# Interface review of a minibinder against Deinococcus DinB

Target, DNA damage-inducible protein DinB (possibly one domain of it): MDPSLPLMYEWVKRTREQLFEYMASLPNDVYLQDQPGLPSSSLRDIHAHVANMYQWWVGRFSLGIEPYQQQLAALSPAEIETRASWIAAIIALEHAETLRLTDVSATRKLFLDVDLLMARAFETFDQLDEPFEVIRASGRPTMVTQRWVLVAQITHEFHHKGQMLAYGRALGYPLPEDIETDMVLP

Starting binder, 89 residues: SAEEQEEQDALWMKLIIKILVIVHEGQEEGSSNEETLERVRKVVEEYKPKMNEEALEDFKIHAAKILYNFLSDDPELYEEIEKLFDELI

Predicted complex (target, then binder):
């Protein structure tokens, strides 16, 4: 394992804690409020999306781990008999679970599962630069590496952190001066 | 009732799964938007009589959100499906 990858993840985790503090400082209805002009753009939805992308790329595509195994088993076989219907069921379950996130504390629980997933990836990923094929939800094949998967998710989280800071500021809740989200070192 | 809400949530889940499959299969098969929309129309018409007014309104709102992301590379088909939901629901 390249030690820079666990260091990058440790950095995003420390940054994530600061973002949780900022989100918790907002009125809860502001965290949950849908934003005009973007059908899926509440702060909660963006937050859950970050966790869900870790589950797709690190969990399902790389480790073969499915967090909704029990819920999928409860559906009738006709509803999940194909790859397309199995993916559709996961997308629908993710959306339903996102709607159940009633506050920032509930969203934090998704990231505890992401931490367990990433710890497993750091323990088991041993072919960092070996290309492998991922069949995306669209059915399109994509060649990736374990290194790319890890770096892509960490940078994706930093990207959406920036988006969430911008949304909070636009809503009239700028980042408090006592909260640091960028220069938090490991 | 809690039992009725569970039944309506299950119908909601089945409907969105069927629509996502229809859209995905249409893209994979190279179907026209009109062909895909007709298949979506049929499944909405099948489920609408089984669903209460609250479940249909929740479906319309949340299905639009799911499809917006799912069809990010095909905004024309997304818009046509959204119009179809407005017509049927």
């Amino acid at each position: 394992m390249d030690p820079s990858l666990p260091l990058m993840y440790e950095w995003v985790k420390r940054t994530r804690e600061q973002l949780f503090e900022y989100m918790a400082s907002l009125p809860n209805d502001v965290y949950l409020q849908d934003q005009p002009g973007l059908p899926s753009s509440s702060l909660r939805d963006i937050h859950a999306h970050v966790a869900n992308m870790y589950q797709w790329w690190v969990g399902r595509f790389s480790l073969g781990i499915e967090p909704y195994q029990q819920q999928l088993a409860a559906l009738s076989p006709a509803e999940i008999e194909t790859r397309a219907s199995w993916i559709a069921a996961i997308i629908a379950l993710e959306h339903a679970e996102t709607l159940r996130l009633t506050d920032v504390s509930a969203t934090r629980k998704l990231f505890l599962d992401v931490d367990l997933l990433m710890a497993r990836a750091f323990e088991t990923f041993d072919q960092l630069d070996e290309p492998f094929e991922v069949i995306r939800a669209s059915g399109r094949p994509t060649m990736v590496t374990q290194r790319w998967v890890l770096v892509a998710q960490i940078t994706h989280e930093f990207h959406h952190k920036g988006q969430m800071l911008a949304y909070g500021r636009a809503l009239g809740y700028p980042l408090p001066e006592d909260i640091e989200t960028d220069m938090v070192l490991p | 009732s809690a039992e009725e809400q569970e039944e309506q949530d299950a119908l909601w889940m089945k409907l969105i799964i069927k629509i996502l499959v229809i859209v995905h299969e249409g893209q994979e098969e190279g179907s026209s938007n009109e062909e895909t929309l007709e298949r979506v129309r049929k499944v909405v018409e099948e489920y609408k009589p089984k669903m209460n007014e609250e479940a249909l309104e929740d479906f319309k709102i949340h299905a639009a959100k799911i499809l917006y992301n799912f069809l990010s590379d095909d905004p024309e088909l997304y818009e046509e499906i959204e119009k179809l939901f407005d017509e049927l629901i």

The site centers on a helical stretch of the target, where A84, S85, A88, A89, I91 and A92 form a largely nonpolar surface of mostly small side chains. Binder helix 1 covers it with M13, I17, L20, V21 and H24, while binder K14 forms a salt bridge with target E79. Binder helix 3 meets target I91, H95 and L99 and reaches the target loop carrying D34, P39 and S40.

All structures and binding effects described here are computed, not measured.

## Trial 1: H24Q

The H24Q variant is predicted to bind more strongly than the starting design. Binder H24 rests against target A84 and S138, and glutamine keeps only the A84 contact. Elsewhere, binder V21 reaches target A84 and binder K65 gains a salt bridge with target D45, so the benefit may be indirect. H24Q is carried forward.

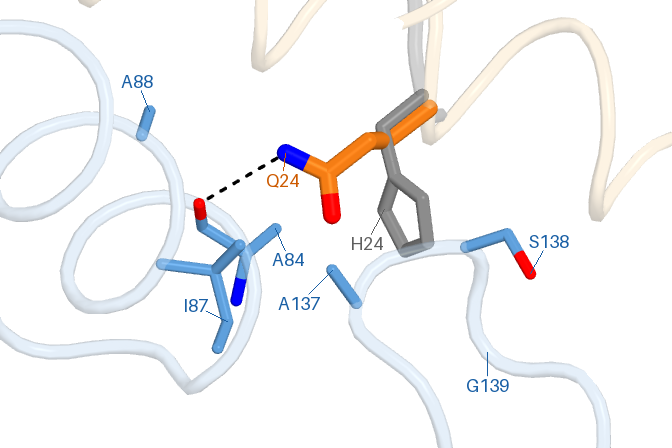
H24Q near target A84, A137 and S138, with the old side chain gray, the new one orange and target residues blue. In every panel, a dashed line is a polar contact in that particular model; a bond that most other predictions lack is treated as absent in the text.

## Trial 2: I17Y

It would seem that I17Y leaves predicted affinity higher. Tyrosine keeps isoleucine's contacts with target A88 and A89 and adds a hydrogen bond to the backbone of target E79. Its ring can cover the alanines while its hydroxyl reaches a polar partner, which plausibly explains the gain.

Binder Q24 also gains a hydrogen bond to the target A137 backbone, and binder D73 meets target R140. Binder M13 and K14 lose their packing against target A92 and E79, respectively. The running best now carries H24Q and I17Y.

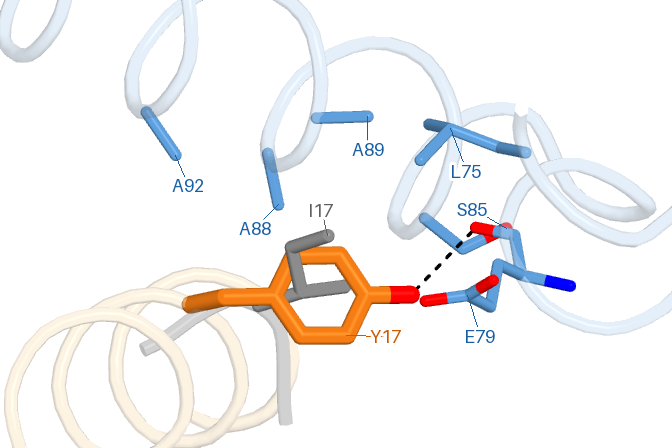
I17Y beside target E79, A88 and A89.

## Trial 3: V21M

Here V21M lowers predicted binding. Binder V21 contacts target S85, whereas methionine spans both A84 and S85, and binder Y17 now touches target S85 too. These added contacts do not explain the loss, and the running best keeps valine.

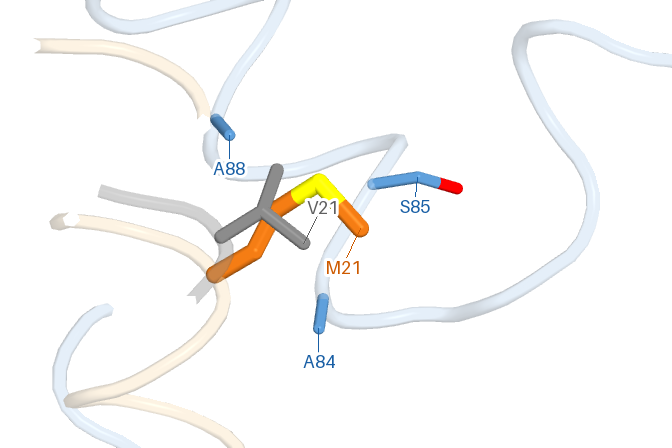
V21M beside target A84, S85 and A88.

## Trial 4: L20R

For L20R, the computed call on binding is strongly unfavorable. Binder L20 sits against target A88 and I91, and with arginine the binder has no reliable placement. A long, charged side chain probably cannot be accommodated on this nonpolar patch. Leucine stays.

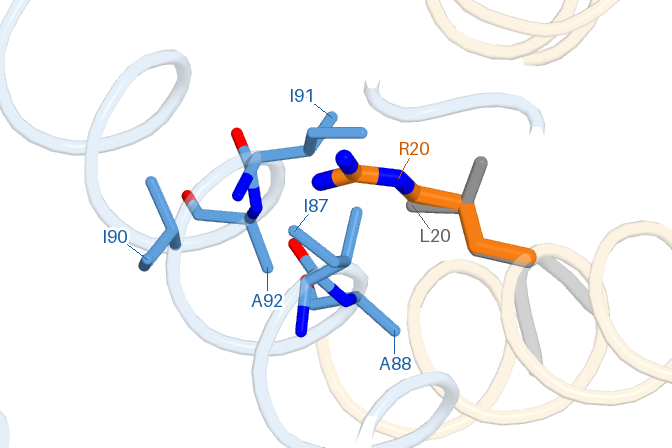
L20R, overlaid on the earlier design's pose, near target A88 and I91.

## Trial 5: Y17T

With Y17T, the binder is expected to hold the target far less avidly. Its position on the target becomes uncertain. Threonine is presumably too short to cover target A88 and A89 or reach the E79 backbone as tyrosine does. The mutation is dropped.

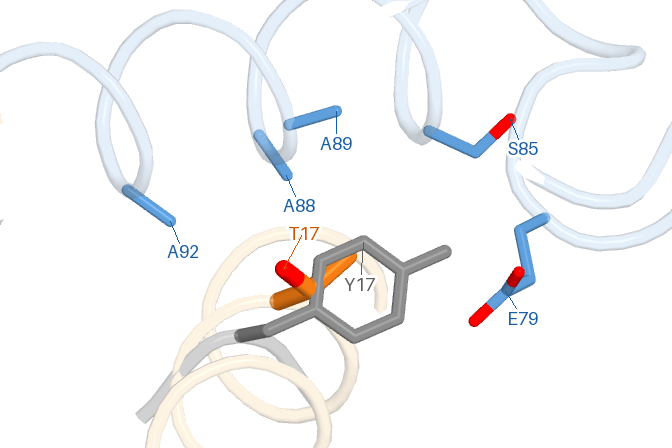
Y17T with target E79, A88 and A89.

## Trial 6: Y17I and Q24R

The Y17I and Q24R variant is predicted to bind far more weakly than the running best. Isoleucine retains target A88 and A89 but gives up the hydrogen bond to E79. Arginine contacts target S138, losing glutamine's contacts with target A84 and I87 and its hydrogen bond to A137.

The binder also shifts. Its M13 and K14 regain their earlier packing, but its F70 leaves target A137 and S138, its D73 loses a salt bridge with target R136, and its K65 approaches the like-charged target R44. Lost polar bonds and repulsion may both contribute, though neither mutation can be blamed alone. Neither is kept.

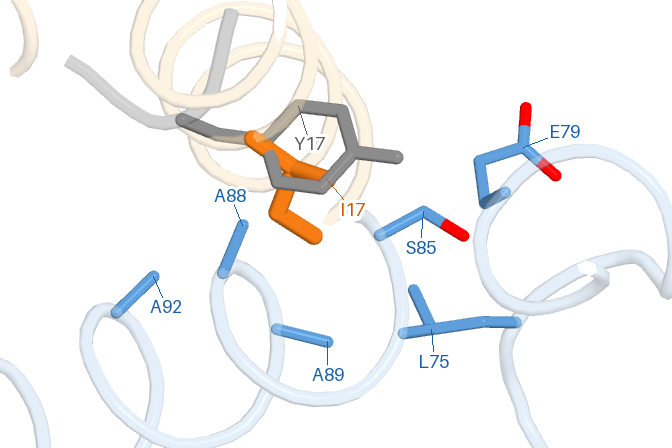
Y17I with target E79, A88, A89 and A92.

## Trial 7: D73N

D73N appears to leave modelled affinity lower. In a binder loop, D73 forms salt bridges with target R136 and R140, whereas asparagine makes no lasting contact. Because the two side chains are similar in size, the negative charge is probably what matters. Aspartate stays.

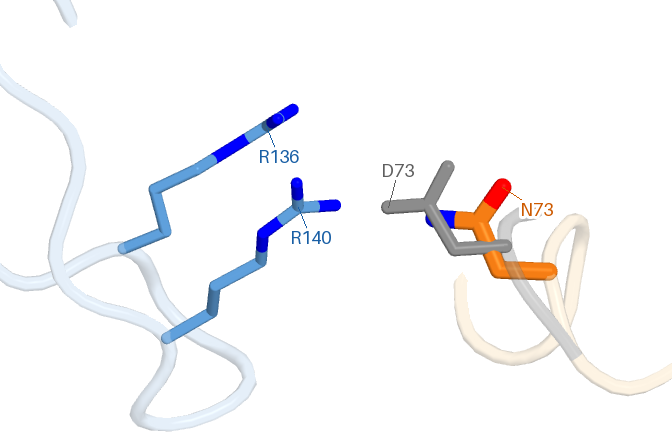
D73N beside target R136 and R140.

## Trial 8: W12F

Here W12F sharply lowers predicted binding. Binder W12 only grazes target L99, yet the phenylalanine variant has no dependable bound arrangement. So slight a contact does not explain this, though tryptophan might support the binder's own fold. W12 is retained.

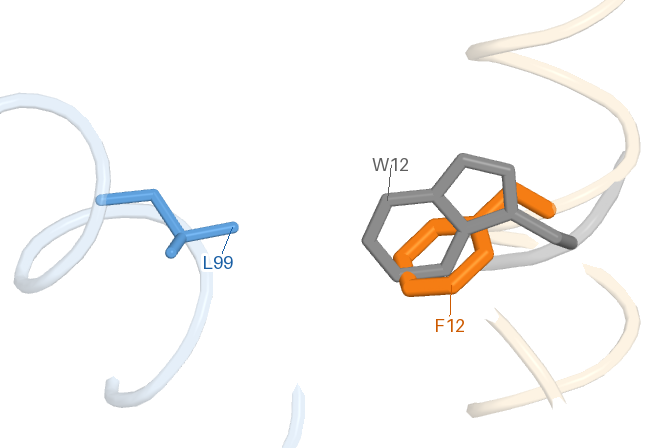
W12F, overlaid on the earlier design's pose, near target L99.

## Trial 9: V21F

The computed verdict on V21F is strongly unfavorable for binding. Valine fits against target S85, while phenylalanine leaves the binding mode unresolved. A rigid ring may be too bulky where the helices lie close together. The running best is unchanged.

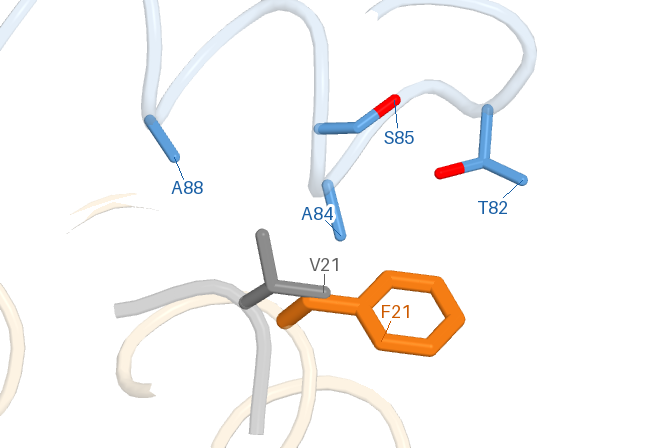
V21F near target T82, A84, S85 and A88.

## Trial 10: L20I

With L20I, the binder is expected to bind less avidly. Isoleucine still touches target A88 and I91, and binder V21 gains target A84, so the contacts offer no clear cause. Branching close to the backbone may suit the patch or the helix less well. Leucine stays.

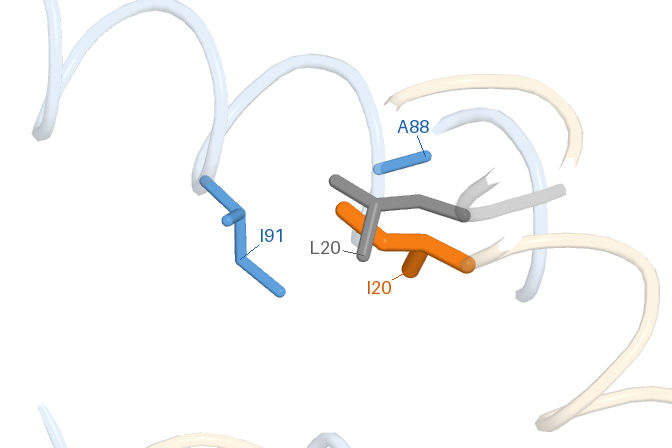
L20I beside target A88 and I91.

## Trial 11: L20I and Y68R

The L20I and Y68R variant is predicted to show far weaker binding than the running best. Beforehand, binder L20 contacts target A88 and I91, and binder Y68 lies against target L38 and P39. The variant cannot be placed with confidence. L20I alone costs less, suggesting that replacing the aromatic ring at this nonpolar loop segment adds to the damage. Both are dropped.

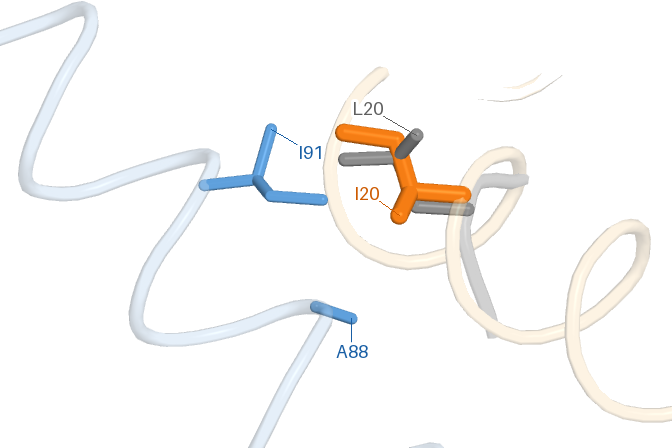
L20I near target A88 and I91, with the variant overlaid on the earlier design's pose.

## Trial 12: Y17T and F70G

Together, Y17T and F70G seem to leave computed affinity far lower. No well-defined complex emerges. Glycine removes the binder ring that contacts target I91, A137 and S138, and may loosen helix 3. However, Y17T alone already causes a large loss, so the cost of F70G is unknown. Neither is kept.

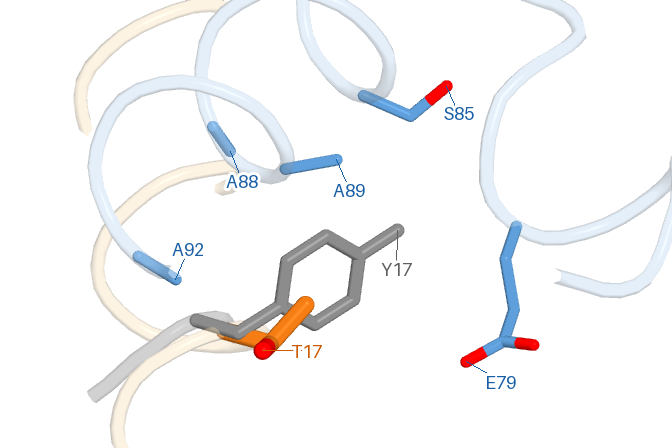
Y17T near target E79, A88 and A89, with the variant overlaid on the earlier design's pose.

## Trial 13: E25Q and Y68R

Here E25Q with Y68R greatly lowers predicted binding. Binder position 25 stays peripheral, brushing target A84 before and T82 and A84 after. At binder position 68, packing against target L38 and P39 gives way to glancing contacts with P39 and S41. Binder Y17 also gains target S85. Losing the Y68 ring is the likelier cause, but this trial does not isolate it. Both mutations are dropped.

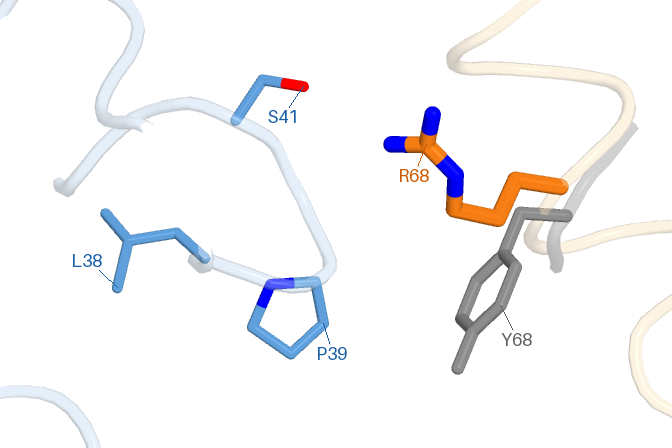
Y68R beside target L38, P39 and S41.

## Trial 14: L20F

For L20F, the predicted effect on binding is strongly unfavorable. With phenylalanine replacing the leucine that meets target A88 and I91, the binder finds no convincing position. Alongside L20R and L20I, this suggests that the patch selects for shape as well as hydrophobicity. Leucine stays.

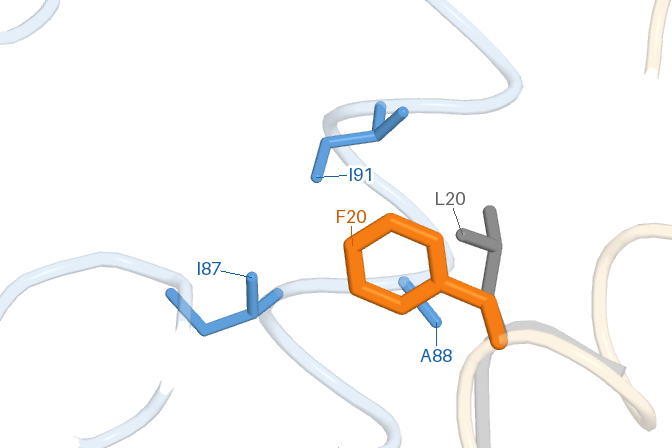
L20F near target I87, A88 and I91.

## Trial 15: V21M and Q24H

With V21M and Q24H, the binder is predicted to bind more avidly. Methionine again adds target A84 to the S85 contact. Histidine keeps glutamine's contact with target A84 and its hydrogen bond to the A137 backbone, loses I87, and adds R83, S138 and G139. Binder Q27, N69 and D73 gain packing against target G139, H49 and R136, respectively.

V21M alone is unfavorable, and histidine trails glutamine in the starting background, so these residues appear to depend on their neighbors. One helical turn apart, they may settle together around target A84, although histidine alone is untested alongside binder Y17. Both are carried forward.

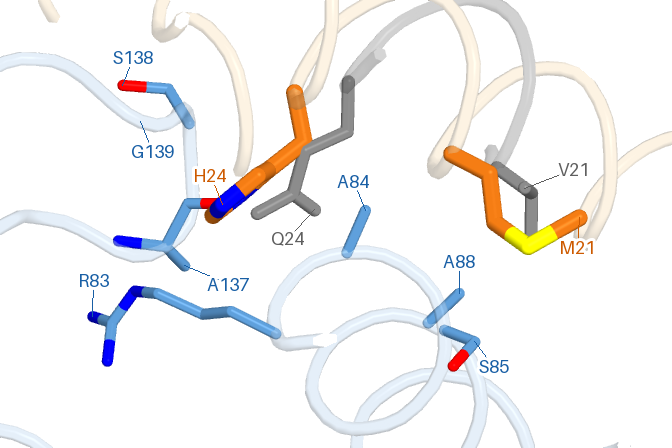
Q24H and V21M with target R83, A84, S85, A137, S138 and G139.

## Trial 16: K65I

The K65I variant is expected to bind far more weakly than the running best. Binder K65 forms salt bridges with target D34 and D45, and with isoleucine the complex is no longer reliably defined. The acidic pair probably needs a positive partner. Lysine stays.

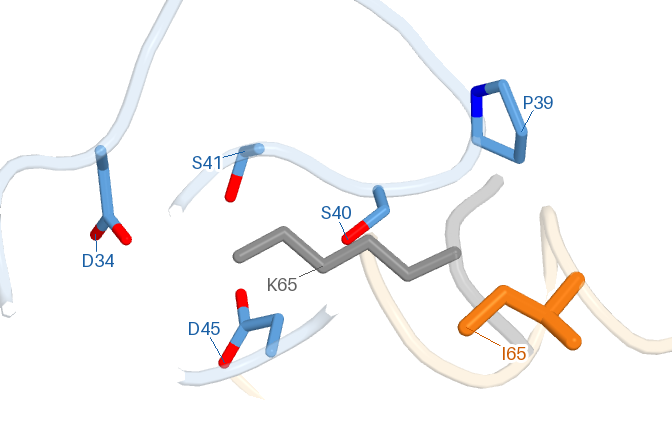
K65I near target D34, S40 and D45.

## The best design and what the target favors

The overall best design, from trial 15: SAEEQEEQDALWMKLIYKILMIVHEGQEEGSSNEETLERVRKVVEEYKPKMNEEALEDFKIHAAKILYNFLSDDPELYEEIEKLFDELI

It differs from the start by I17Y and V21M, with histidine restored at position 24. It is predicted to bind far better than the start, with a confidently modelled interface.

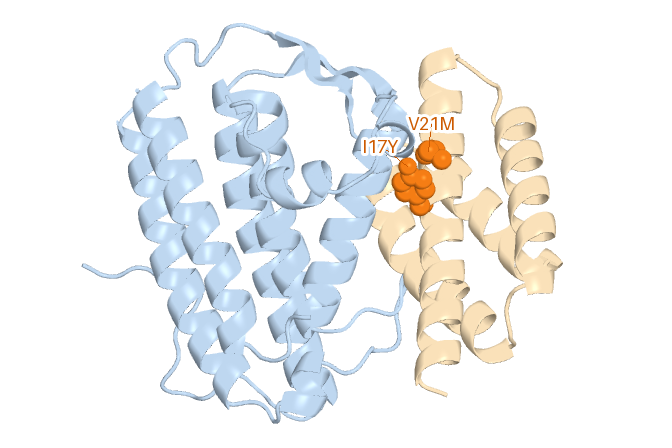
The whole final complex, with the target pale blue, the binder pale orange and the I17Y and V21M side chains as orange spheres.

On binder helix 1, the predictions favor Y17 to cover the target's alanines and bond to its E79 backbone, L20 against target A88 and I91, and M21 paired with H24 around target A84. They also favor keeping binder W12 despite its slight contact.

On helix 3 and the following loop, they favor complementary charges: binder K65 for target D34 and D45, and binder D73 for target R136 and R140. Aromatic residues at binder positions 68 and 70 look worth retaining, though neither is tested alone.

The predictions argue against removing those charges, shortening binder position 17, placing phenylalanine at 20 or 21, or putting a charged or beta-branched side chain at 20.